# Antibody Fv replacements against an ANTAR domain-containing protein

Target, an ANTAR domain-containing protein or possibly one domain of it: MVDQAIGMVVALGRVSPDQAWTVLREVSQRTNIKLRNVADLILVWGRTGLLPADVRTVLEDVLDRLGPTQIPGTPPDD

Starting Fv, heavy and light variable domains: VH: QVQLQQPGAELVRPGASVKLSCKASGYTFTDHNINWFKQRPDQGLEWIGRIITTFGVVHYNQKFKDKAILTVDRSSSTAYMQLSSLTSEDSAVYYCTREADLDPEVEIMDYWGQGTSVTVSS VL: DVVMTQTPLSLPVSLGDQASISCRSSQTLLSYGGYTALHWYLQKPGQSPKLLIYKASNRYSGVPDRFSGSGSGTDFTLKISRVEAEDLGVYFCSQSLSRPLTFGGGTKLEIK

Structure prediction before any mutation:
């Protein structure tokens, strides 16, 4: 189940699998939600568009900081 | 002592609905998720779905998404499964289960209710 | 869906014998995080299933040490070193790597 959520984060966040793994763990740590529950929330979100607001906020912040690798994503300018 | 209390039997008519209860005791209800399983004698165990008790968020087996609705009542520490449009194929024993706190990543069922035998007959 | 195949379907034994039950998955059960999402349950006659072994080889609390699990990847084994009467029933392997969760068809351990 966590492995399926990695695939979802790769697709939606346009990040590598290692980055997706880090995203899931960091979201779990910052929300104090068990990793398998974060994974399931993300999988359900992919089908429904529903994600608890505090989880969504953390997810978006982590993705923004850990570096999208996709075309509309902008690498940070130094 | 952890217990998941289910009614022993339900007799229902074809086309009806039934709402099965699963009352948890002996632990903090929102610390563990609830899964539901169907067992028929010649077809083994099938996973129906999982409810995250803290959030009420459900992940269904696609096979059951139009058959089952999972809910929780946190104030009574009770999980529910409603089965709709019942047919003879829905005659089975239905278990609620507690997800173990044995690993943060993996779903393991450490306690099982006694099961509710649902019989669909005219 | 991950298909779980158990053999044998029925395993007649004498009390005190060693028993060995095989479970094979249609794909690897090794997760990205490095654990094996394979579990064993025992359902005694007239009872609900009970957890025996989780993550291939870990005995659940209260499970006697005559039960052992082994295997990796797609091939797994449950062994009972000396079968006792309370060990009789149906053994199921289960995977929780991929949704839907799936079970083997069961192995009935019975007295011959």
């Amino acid at each position: 189940m966590v492995d399926q959520a990695i695939g979802m984060v790769v697709a939606l966040g346009r990040v590598s699998p290692d980055q997706a793994w880090t995203v899931l763990r960091e979201v779990s740590q910052r929300t104090n939600i068990k990793l398998r529950n974060v994974a399931d929330l993300i999988l359900v979100w992919g089908r429904t568009g529903l994600l608890p607001a505090d989880v969504r906020t953390v997810l978006e912040d982590v993705l923004d900081r850990l570096g999208p690798t996709q075309i509309p994503g902008t690498p940070p300018d130094d | 002592q952890v217990q998941l209390q289910q009614p022993g039997a339900e007799l229902v008519r074809p086309g009806a609905s039934v709402k099965l209860s699963c009352k948890a005791s002996g632990y903090t209800f929102t610390d563990h998720n609830i899964n539901w399983f169907k067992q028929r004698p010649d077809q083994g165990l099938e996973w129906i779905g999982r409810i995250i008790t803290t959030f009420g968020v459900v992940h269904y087996n696609q096979k059951f998404k139009d058959k089952a609705i999972l809910t929780v009542d946190r104030s009574s520490s009770t999980a529910y499964m409603q089965l709709s449009s019942l047919t003879s194929e829905d005659s089975a024993v239905y278990y609620c289960t507690r997800e173990a706190d044995l690993d943060p990543e993996v779903e393991i069922m450490d306690y099982w209710g006694q099961g509710t035998s649902v019989t669909v007959s005219s | 869906d991950v298909v779980m195949t158990q053999t044998p379907l029925s395993l007649p034994v004498s009390l005190g014998d060693q028993a060995s039950i095989s479970c094979r998955s249609s794909q690897t059960l090794l997760s990205y995080g490095g654990y094996t999402a394979l579990h064993w349950y025992l359902q005694k006659p007239g009872q609900s299933p009970k957890l025996l072994i989780y993550k291939a080889s870990n005995r659940y609390s209260g499970v006697p040490d005559r039960f052992s699990g082994s295997g990796s990847g797609t091939d797994f084994t449950l062994k009972i070193s000396r079968v006792e009467a309370e060990d009789l029933g149906v053994y199921f392997c289960s995977q929780s790597l991929s949704r839907p969760l799936t079970f083997g068809g069961g192995t009935k351990l019975e007295i011959k």

The site was mostly helical. Target M1, V2, D3, Q4, I6, P17, D18 and W21 lay mainly against the light chain and heavy CDR-H3. A second stretch, from target I33 through R47, lay with P52 mainly against the heavy chain. At the start, CDR-H3 engaged target K34 and R36 through salt bridges and backbone hydrogen bonds, CDR-H2 covered target L41 and V44, and heavy R50 and light R99 both paired with target D40.

Binder residues are marked heavy or light, and numbering is sequential along each chain. All structures and binding effects were computed, and none was tested experimentally.

## Light R99E

Relative to the starting design, light R99E was predicted to favor complex formation. In CDR-L3, the arginine had touched target M1, formed a salt bridge with target D40 and made a backbone hydrogen bond to target Q4. Glutamate kept only the M1 contact and put a negative charge near D40. Heavy R50 and H59 lost hydrogen bonds to target N37 and D40, respectively.

Those changes did not explain a gain. The benefit may have come from nearby rearrangement: heavy R50 no longer sat close to the similarly charged target R36, and heavy E107 reached R36 and the target M1 backbone, though it also approached D40. This candidate became the running best.

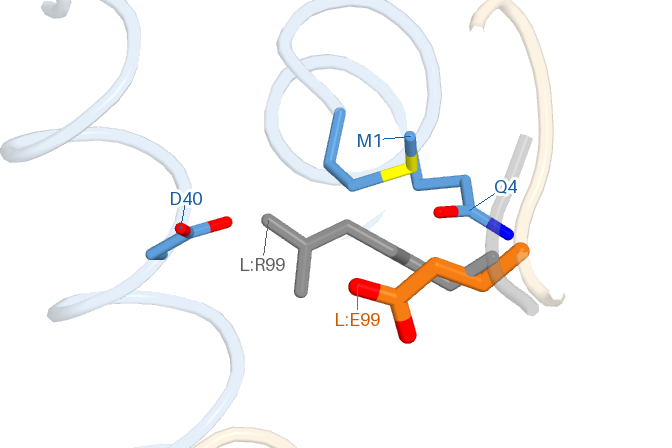
Light R99E beside target M1, Q4 and D40, with the old side chain gray, the new one orange and target residues blue. Each close-up shows one of several predicted models, with close polar atoms joined by dashes; the description keeps to bonds found in a majority of the models.

## Heavy E107I

Heavy E107I probably bound about as well as the running best, by prediction. Isoleucine at this CDR-H3 position gave up the hydrogen bond to the target M1 backbone and the contact with target R36, resting against M1 instead. It also removed a negative charge near target D40, while heavy R50 moved back toward R36. The gains and losses may have cancelled, and glutamate was retained.

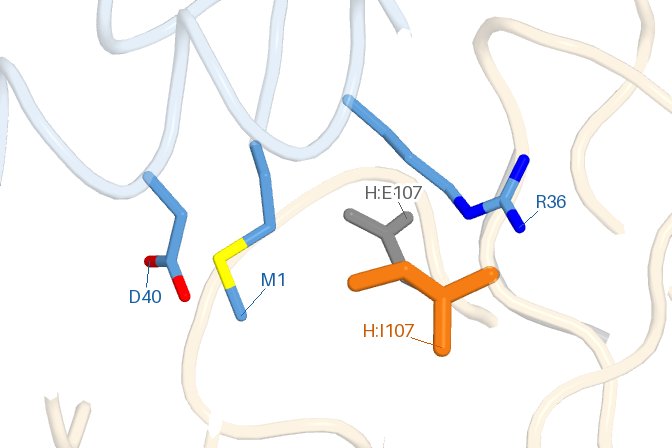
Heavy E107I with target M1, R36 and D40.

## Light Y32F + light S98Q

The light Y32F + light S98Q change seemed to do nothing to predicted binding. In CDR-L1, phenylalanine preserved the tyrosine's contacts with target I6, P17, D18 and W21 and its backbone hydrogen bond to target D3, but lost the hydrogen bonds to D18. In CDR-L3, glutamine lay against target Q4, which serine had only grazed.

The ring therefore appeared more important than its hydroxyl, although the glutamine could have masked a small loss. Neither replacement was kept.

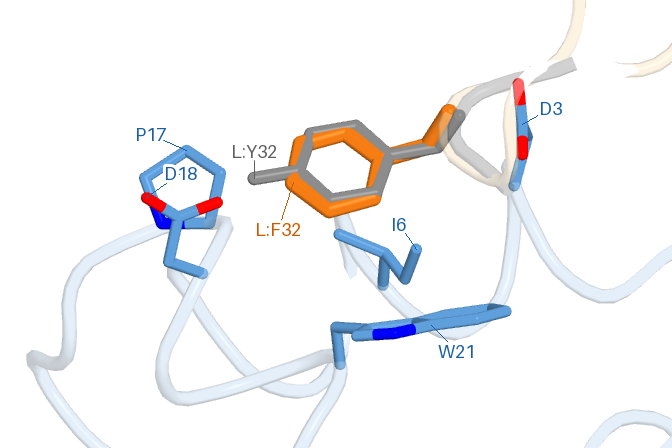
Light Y32F with target D3, I6, P17, D18 and W21.

## Heavy P104R + light G33V

Heavy P104R + light G33V left the Fv a weaker binder in the model. Arginine kept the CDR-H3 proline's main-chain hydrogen bond with target R36, and valine in CDR-L1 met target W21, which glycine had hardly reached. However, heavy E105 lost contact with target W21 and L35, and heavy E107 with R36.

Valine may have crowded heavy E105, or arginine may have been unwelcome near the positive R36. The pair did not separate these explanations and was dropped.

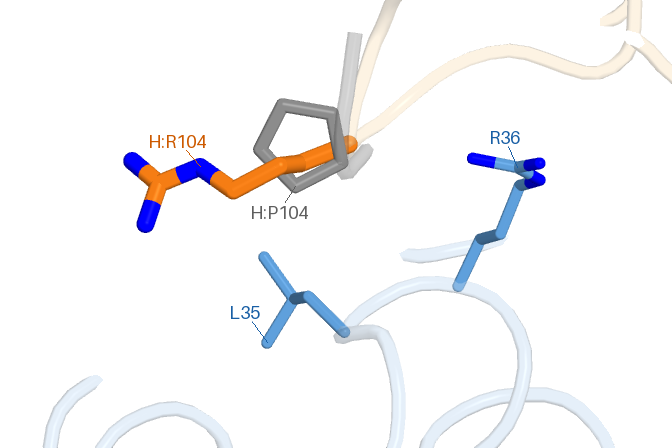
Heavy P104R with target L35 and R36.

## Heavy P104D

Heavy P104D seemed to leave predicted complex formation unaffected relative to the running best. Aspartate made the same main-chain hydrogen bond with target R36 as proline and added no salt bridge. The position apparently contributed through its backbone, without needing the proline ring. The running best stayed unchanged.

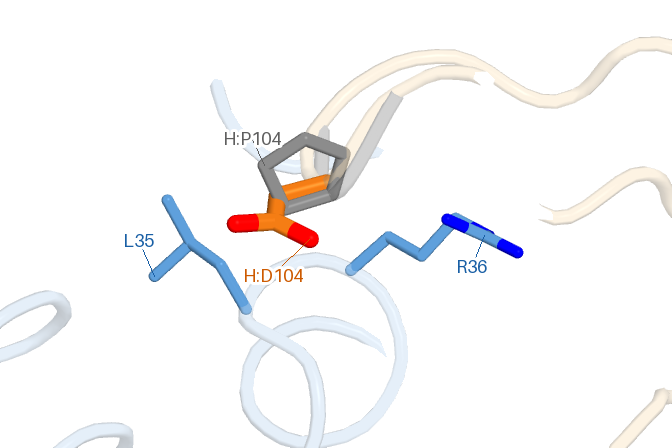
Heavy P104D with target L35 and R36.

## Heavy H59W

Heavy H59W was expected to bind worse than the running best. Tryptophan in CDR-H2 kept the histidine's contacts with target L43 and V44 and extended to target R47. Light L97 and L101 gained contacts with target M1, while heavy E107 lost its hydrogen bond there.

The larger ring may have shifted the fit around the target's N terminus, but the contacts gave no clear cause. Histidine was retained.

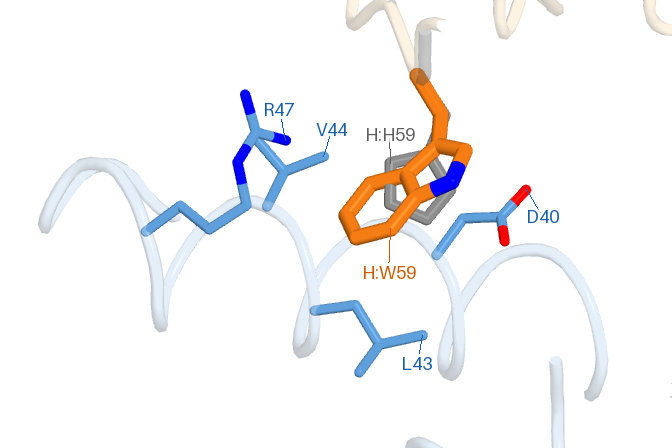
Heavy H59W with target D40, L43, V44 and R47.

## Light Y32E + light S98R

The light Y32E + light S98R change seemed to hurt predicted binding badly. Glutamate kept the backbone hydrogen bond to target D3 but lost all of the tyrosine's contacts with target I6, P17, D18 and W21, and put its charge beside the acidic D3. Arginine, like the serine before it, only brushed target M1 and Q4.

Exchanging a well-seated ring for a repelled carboxylate was the likely cause, though it was not tested alone. Both replacements were discarded.

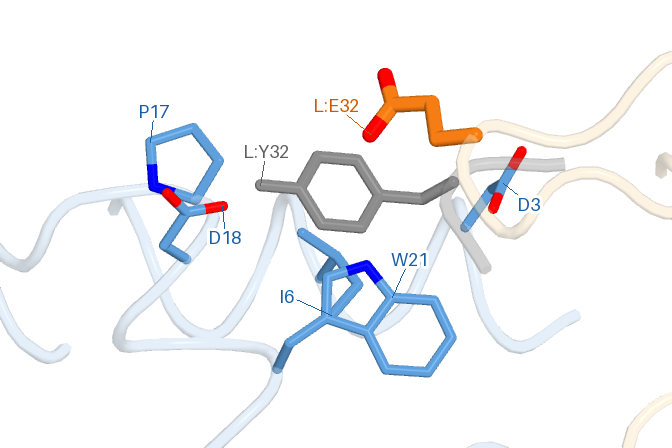
Light Y32E with target D3, I6, P17, D18 and W21.

## Heavy E105F

Heavy E105F made the Fv a weaker predicted binder. The CDR-H3 glutamate had rested against target W21 and L35, and phenylalanine kept both contacts while adding target V2.

A ring might seem suited to such nonpolar neighbors, and the contacts did not explain the loss. A flexible side chain with a tip that can stay solvated may have fitted better, so glutamate stayed.

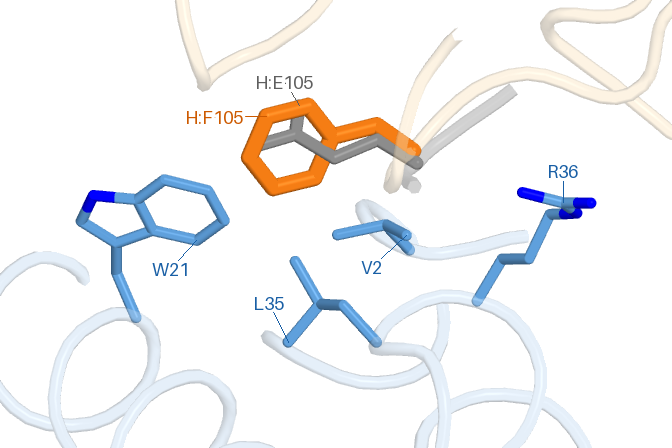
Heavy E105F with target V2, W21, L35 and R36.

## Heavy I52Y + light Y32F

Relative to the running best, heavy I52Y + light Y32F was predicted to strongly disfavor complex formation. The CDR-H2 isoleucine had touched target L41, and the light-chain tyrosine had spanned target I6, P17, D18 and W21. The candidate could not be placed reliably on the target, so its new contacts were unknown.

Because light Y32F had been tolerated in another pair, excess bulk at heavy 52 was the likelier problem, though this remained an inference. The pair was dropped.

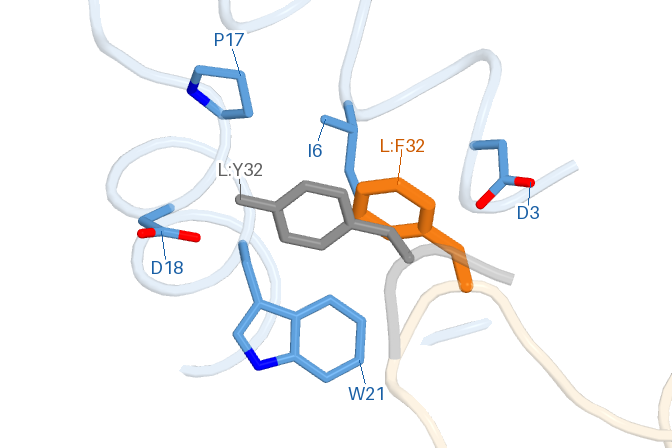
Light Y32F with target D3, I6, P17, D18 and W21.

## Heavy I52L + heavy P104D

Heavy I52L + heavy P104D probably bound better than the running best, according to the model. Where isoleucine had touched only target L41 in that design, leucine also reached target N37 and D40. Aspartate preserved the main-chain hydrogen bond with target R36. Light S98 gained a hydrogen bond to target Q4, and heavy D31 lost its backbone bond to target K34.

Since heavy P104D alone had been neutral, the gain pointed to leucine, at least alongside the aspartate. Branching farther from the backbone may have let it fit the helix surface more closely. Both replacements joined light R99E in the new running best.

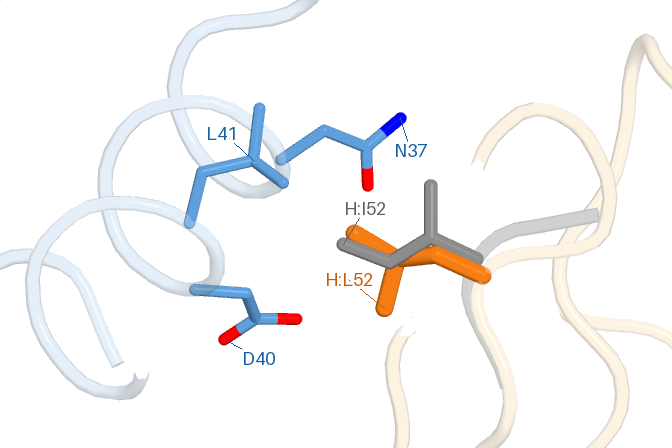
Heavy I52L with target N37, D40 and L41.

## Heavy L52V + heavy E105F

The heavy L52V + heavy E105F change seemed to do large damage to predicted binding. The shorter valine kept target N37 and D40 but no longer reached L41, while phenylalanine again added target V2 to its W21 and L35 contacts. Heavy F55 lost target P52, light Y32 lost W21, and light S98 lost its bond to Q4.

Heavy E105F alone had cost less on the earlier background, suggesting that shortening heavy 52 added to the harm. Neither was kept.

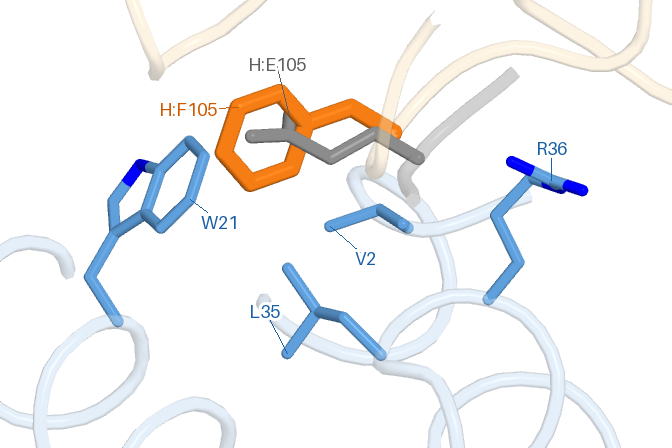
Heavy E105F with target V2, W21, L35 and R36.

## Heavy D103E + light S96G

Heavy D103E + light S96G left a binder predicted to be weaker. The CDR-H3 backbone hydrogen bond to target R36 survived, and glycine in CDR-L3 remained as marginal to target M1 as serine had been. However, heavy E105 lost target L35 and approached the acidic target D3, while heavy E107 lost R36 and its hydrogen bond to M1.

Either replacement could have disturbed the seating of CDR-H3 indirectly. The running best was retained.

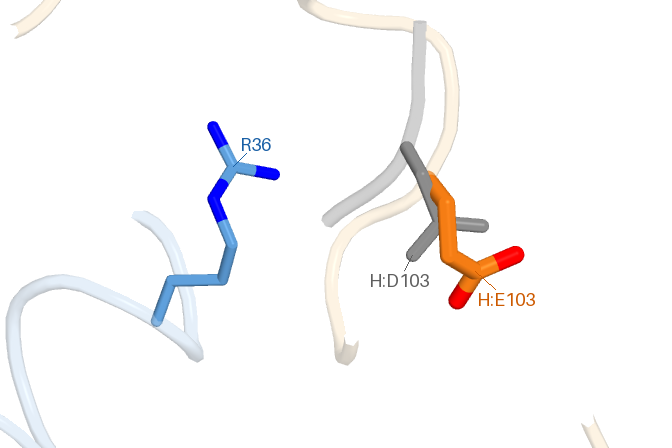
Heavy D103E with target R36.

## Heavy E105W + light Y32H

Heavy E105W + light Y32H was predicted to disfavor complex formation sharply relative to the running best. Tryptophan touched target W21 and L35, as glutamate had. Histidine kept target D3, I6 and W21 but lost P17 and D18, including the tyrosine's hydrogen bonds. Heavy E107 and light S98 also lost their bonds to target M1 and Q4, respectively.

Both a bulky ring at heavy 105 and reduced coverage at light 32 plausibly contributed, in unknown proportions. The pair was discarded.

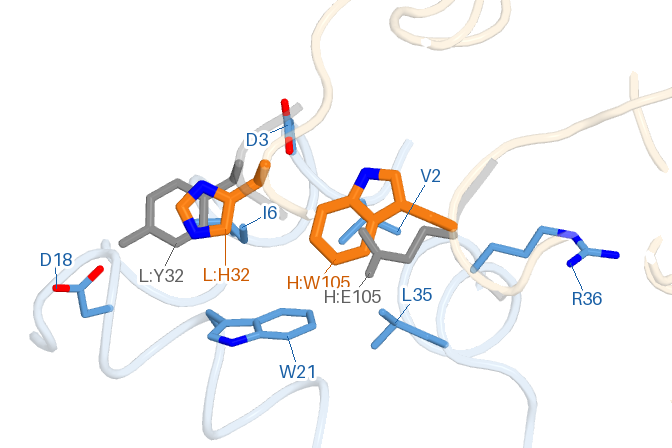
Light Y32H and heavy E105W with target V2, D3, I6, D18, W21, L35 and R36.

## Heavy D103Y + light Y32N

Heavy D103Y + light Y32N was expected to bind far worse than the running best. It replaced the aspartate whose backbone held target R36 and the ring that covered target I6, P17, D18 and W21. No dependable bound arrangement emerged, so the loss could not be traced to either replacement, and neither was kept.

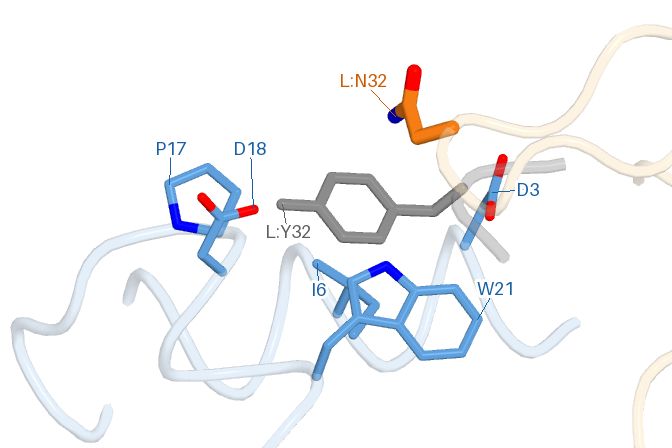
Light Y32N with target D3, I6, P17, D18 and W21.

## Light Y32L + light S96K

The light Y32L + light S96K change seemed to hurt greatly in the prediction. Leucine touched target D3 and I6 but fell short of P17, D18 and W21. Lysine lay against target M1, which serine had scarcely met, while heavy E107 lost its M1 hydrogen bond and its contact with target R36.

Hydrophobicity alone apparently could not substitute for the tyrosine's broad ring, although lysine may also have displaced heavy E107. The running best stood.

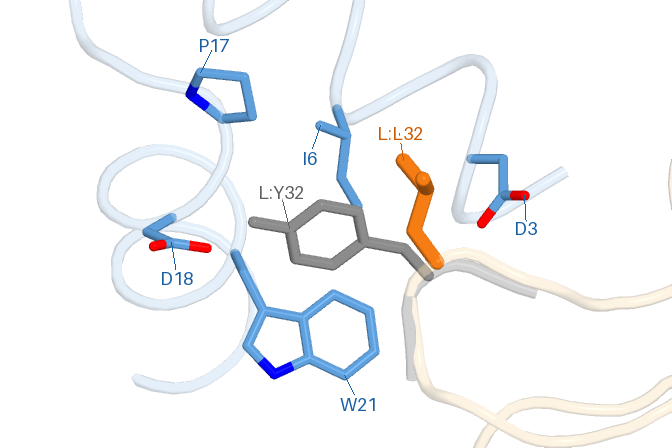
Light Y32L with target D3, I6, P17, D18 and W21.

## Light R99E + heavy I52L + heavy P104D

The best design overall carried these three replacements. It was predicted to bind far better than the start, with moderate confidence in the modeled interface.

Final sequence: VH: QVQLQQPGAELVRPGASVKLSCKASGYTFTDHNINWFKQRPDQGLEWIGRILTTFGVVHYNQKFKDKAILTVDRSSSTAYMQLSSLTSEDSAVYYCTREADLDDEVEIMDYWGQGTSVTVSS VL: DVVMTQTPLSLPVSLGDQASISCRSSQTLLSYGGYTALHWYLQKPGQSPKLLIYKASNRYSGVPDRFSGSGSGTDFTLKISRVEAEDLGVYFCSQSLSEPLTFGGGTKLEIK

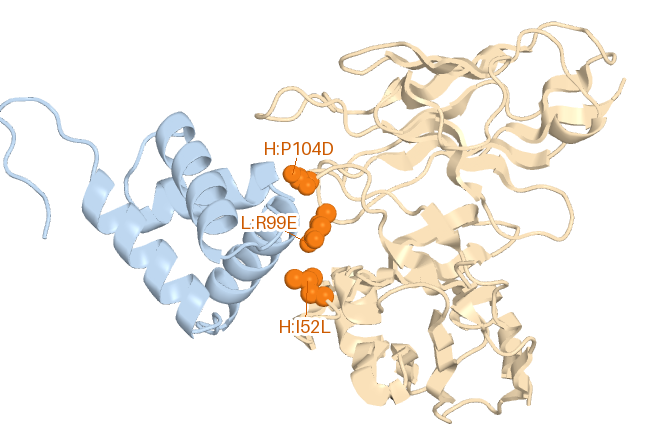
The final complex, with the target pale blue, the binder pale orange and side chains that differ from the start as orange spheres.

## What the predictions favored at this site

The predictions favored a medium aliphatic side chain at heavy 52, preferably leucine, against target N37, D40 and L41. Candidates with valine or tyrosine there fared much worse. Light 32 appeared to need a six-membered aromatic ring across target I6, P17, D18 and W21. Tyrosine also bonded to D18, and phenylalanine was tolerated in one pairing. Candidates with glutamate, histidine, asparagine or leucine there all fell sharply, though each carried a second replacement.

The favored CDR-H3 was acidic, with heavy E99 and D101 pairing with target R36 and K34, and the backbone at heavy 100, 103 and 104 holding R36. Heavy 104 accepted proline or aspartate, and heavy 107 glutamate or isoleucine. Heavy N33, R50, F55 and V57 also lined the final interface but were never varied.

Glutamate was preferred to arginine at light 99, despite the nearby target D40. The predictions argued against large aromatic rings at heavy 105 and tryptophan at heavy 59, where reaching more of the target came with weaker modeled binding.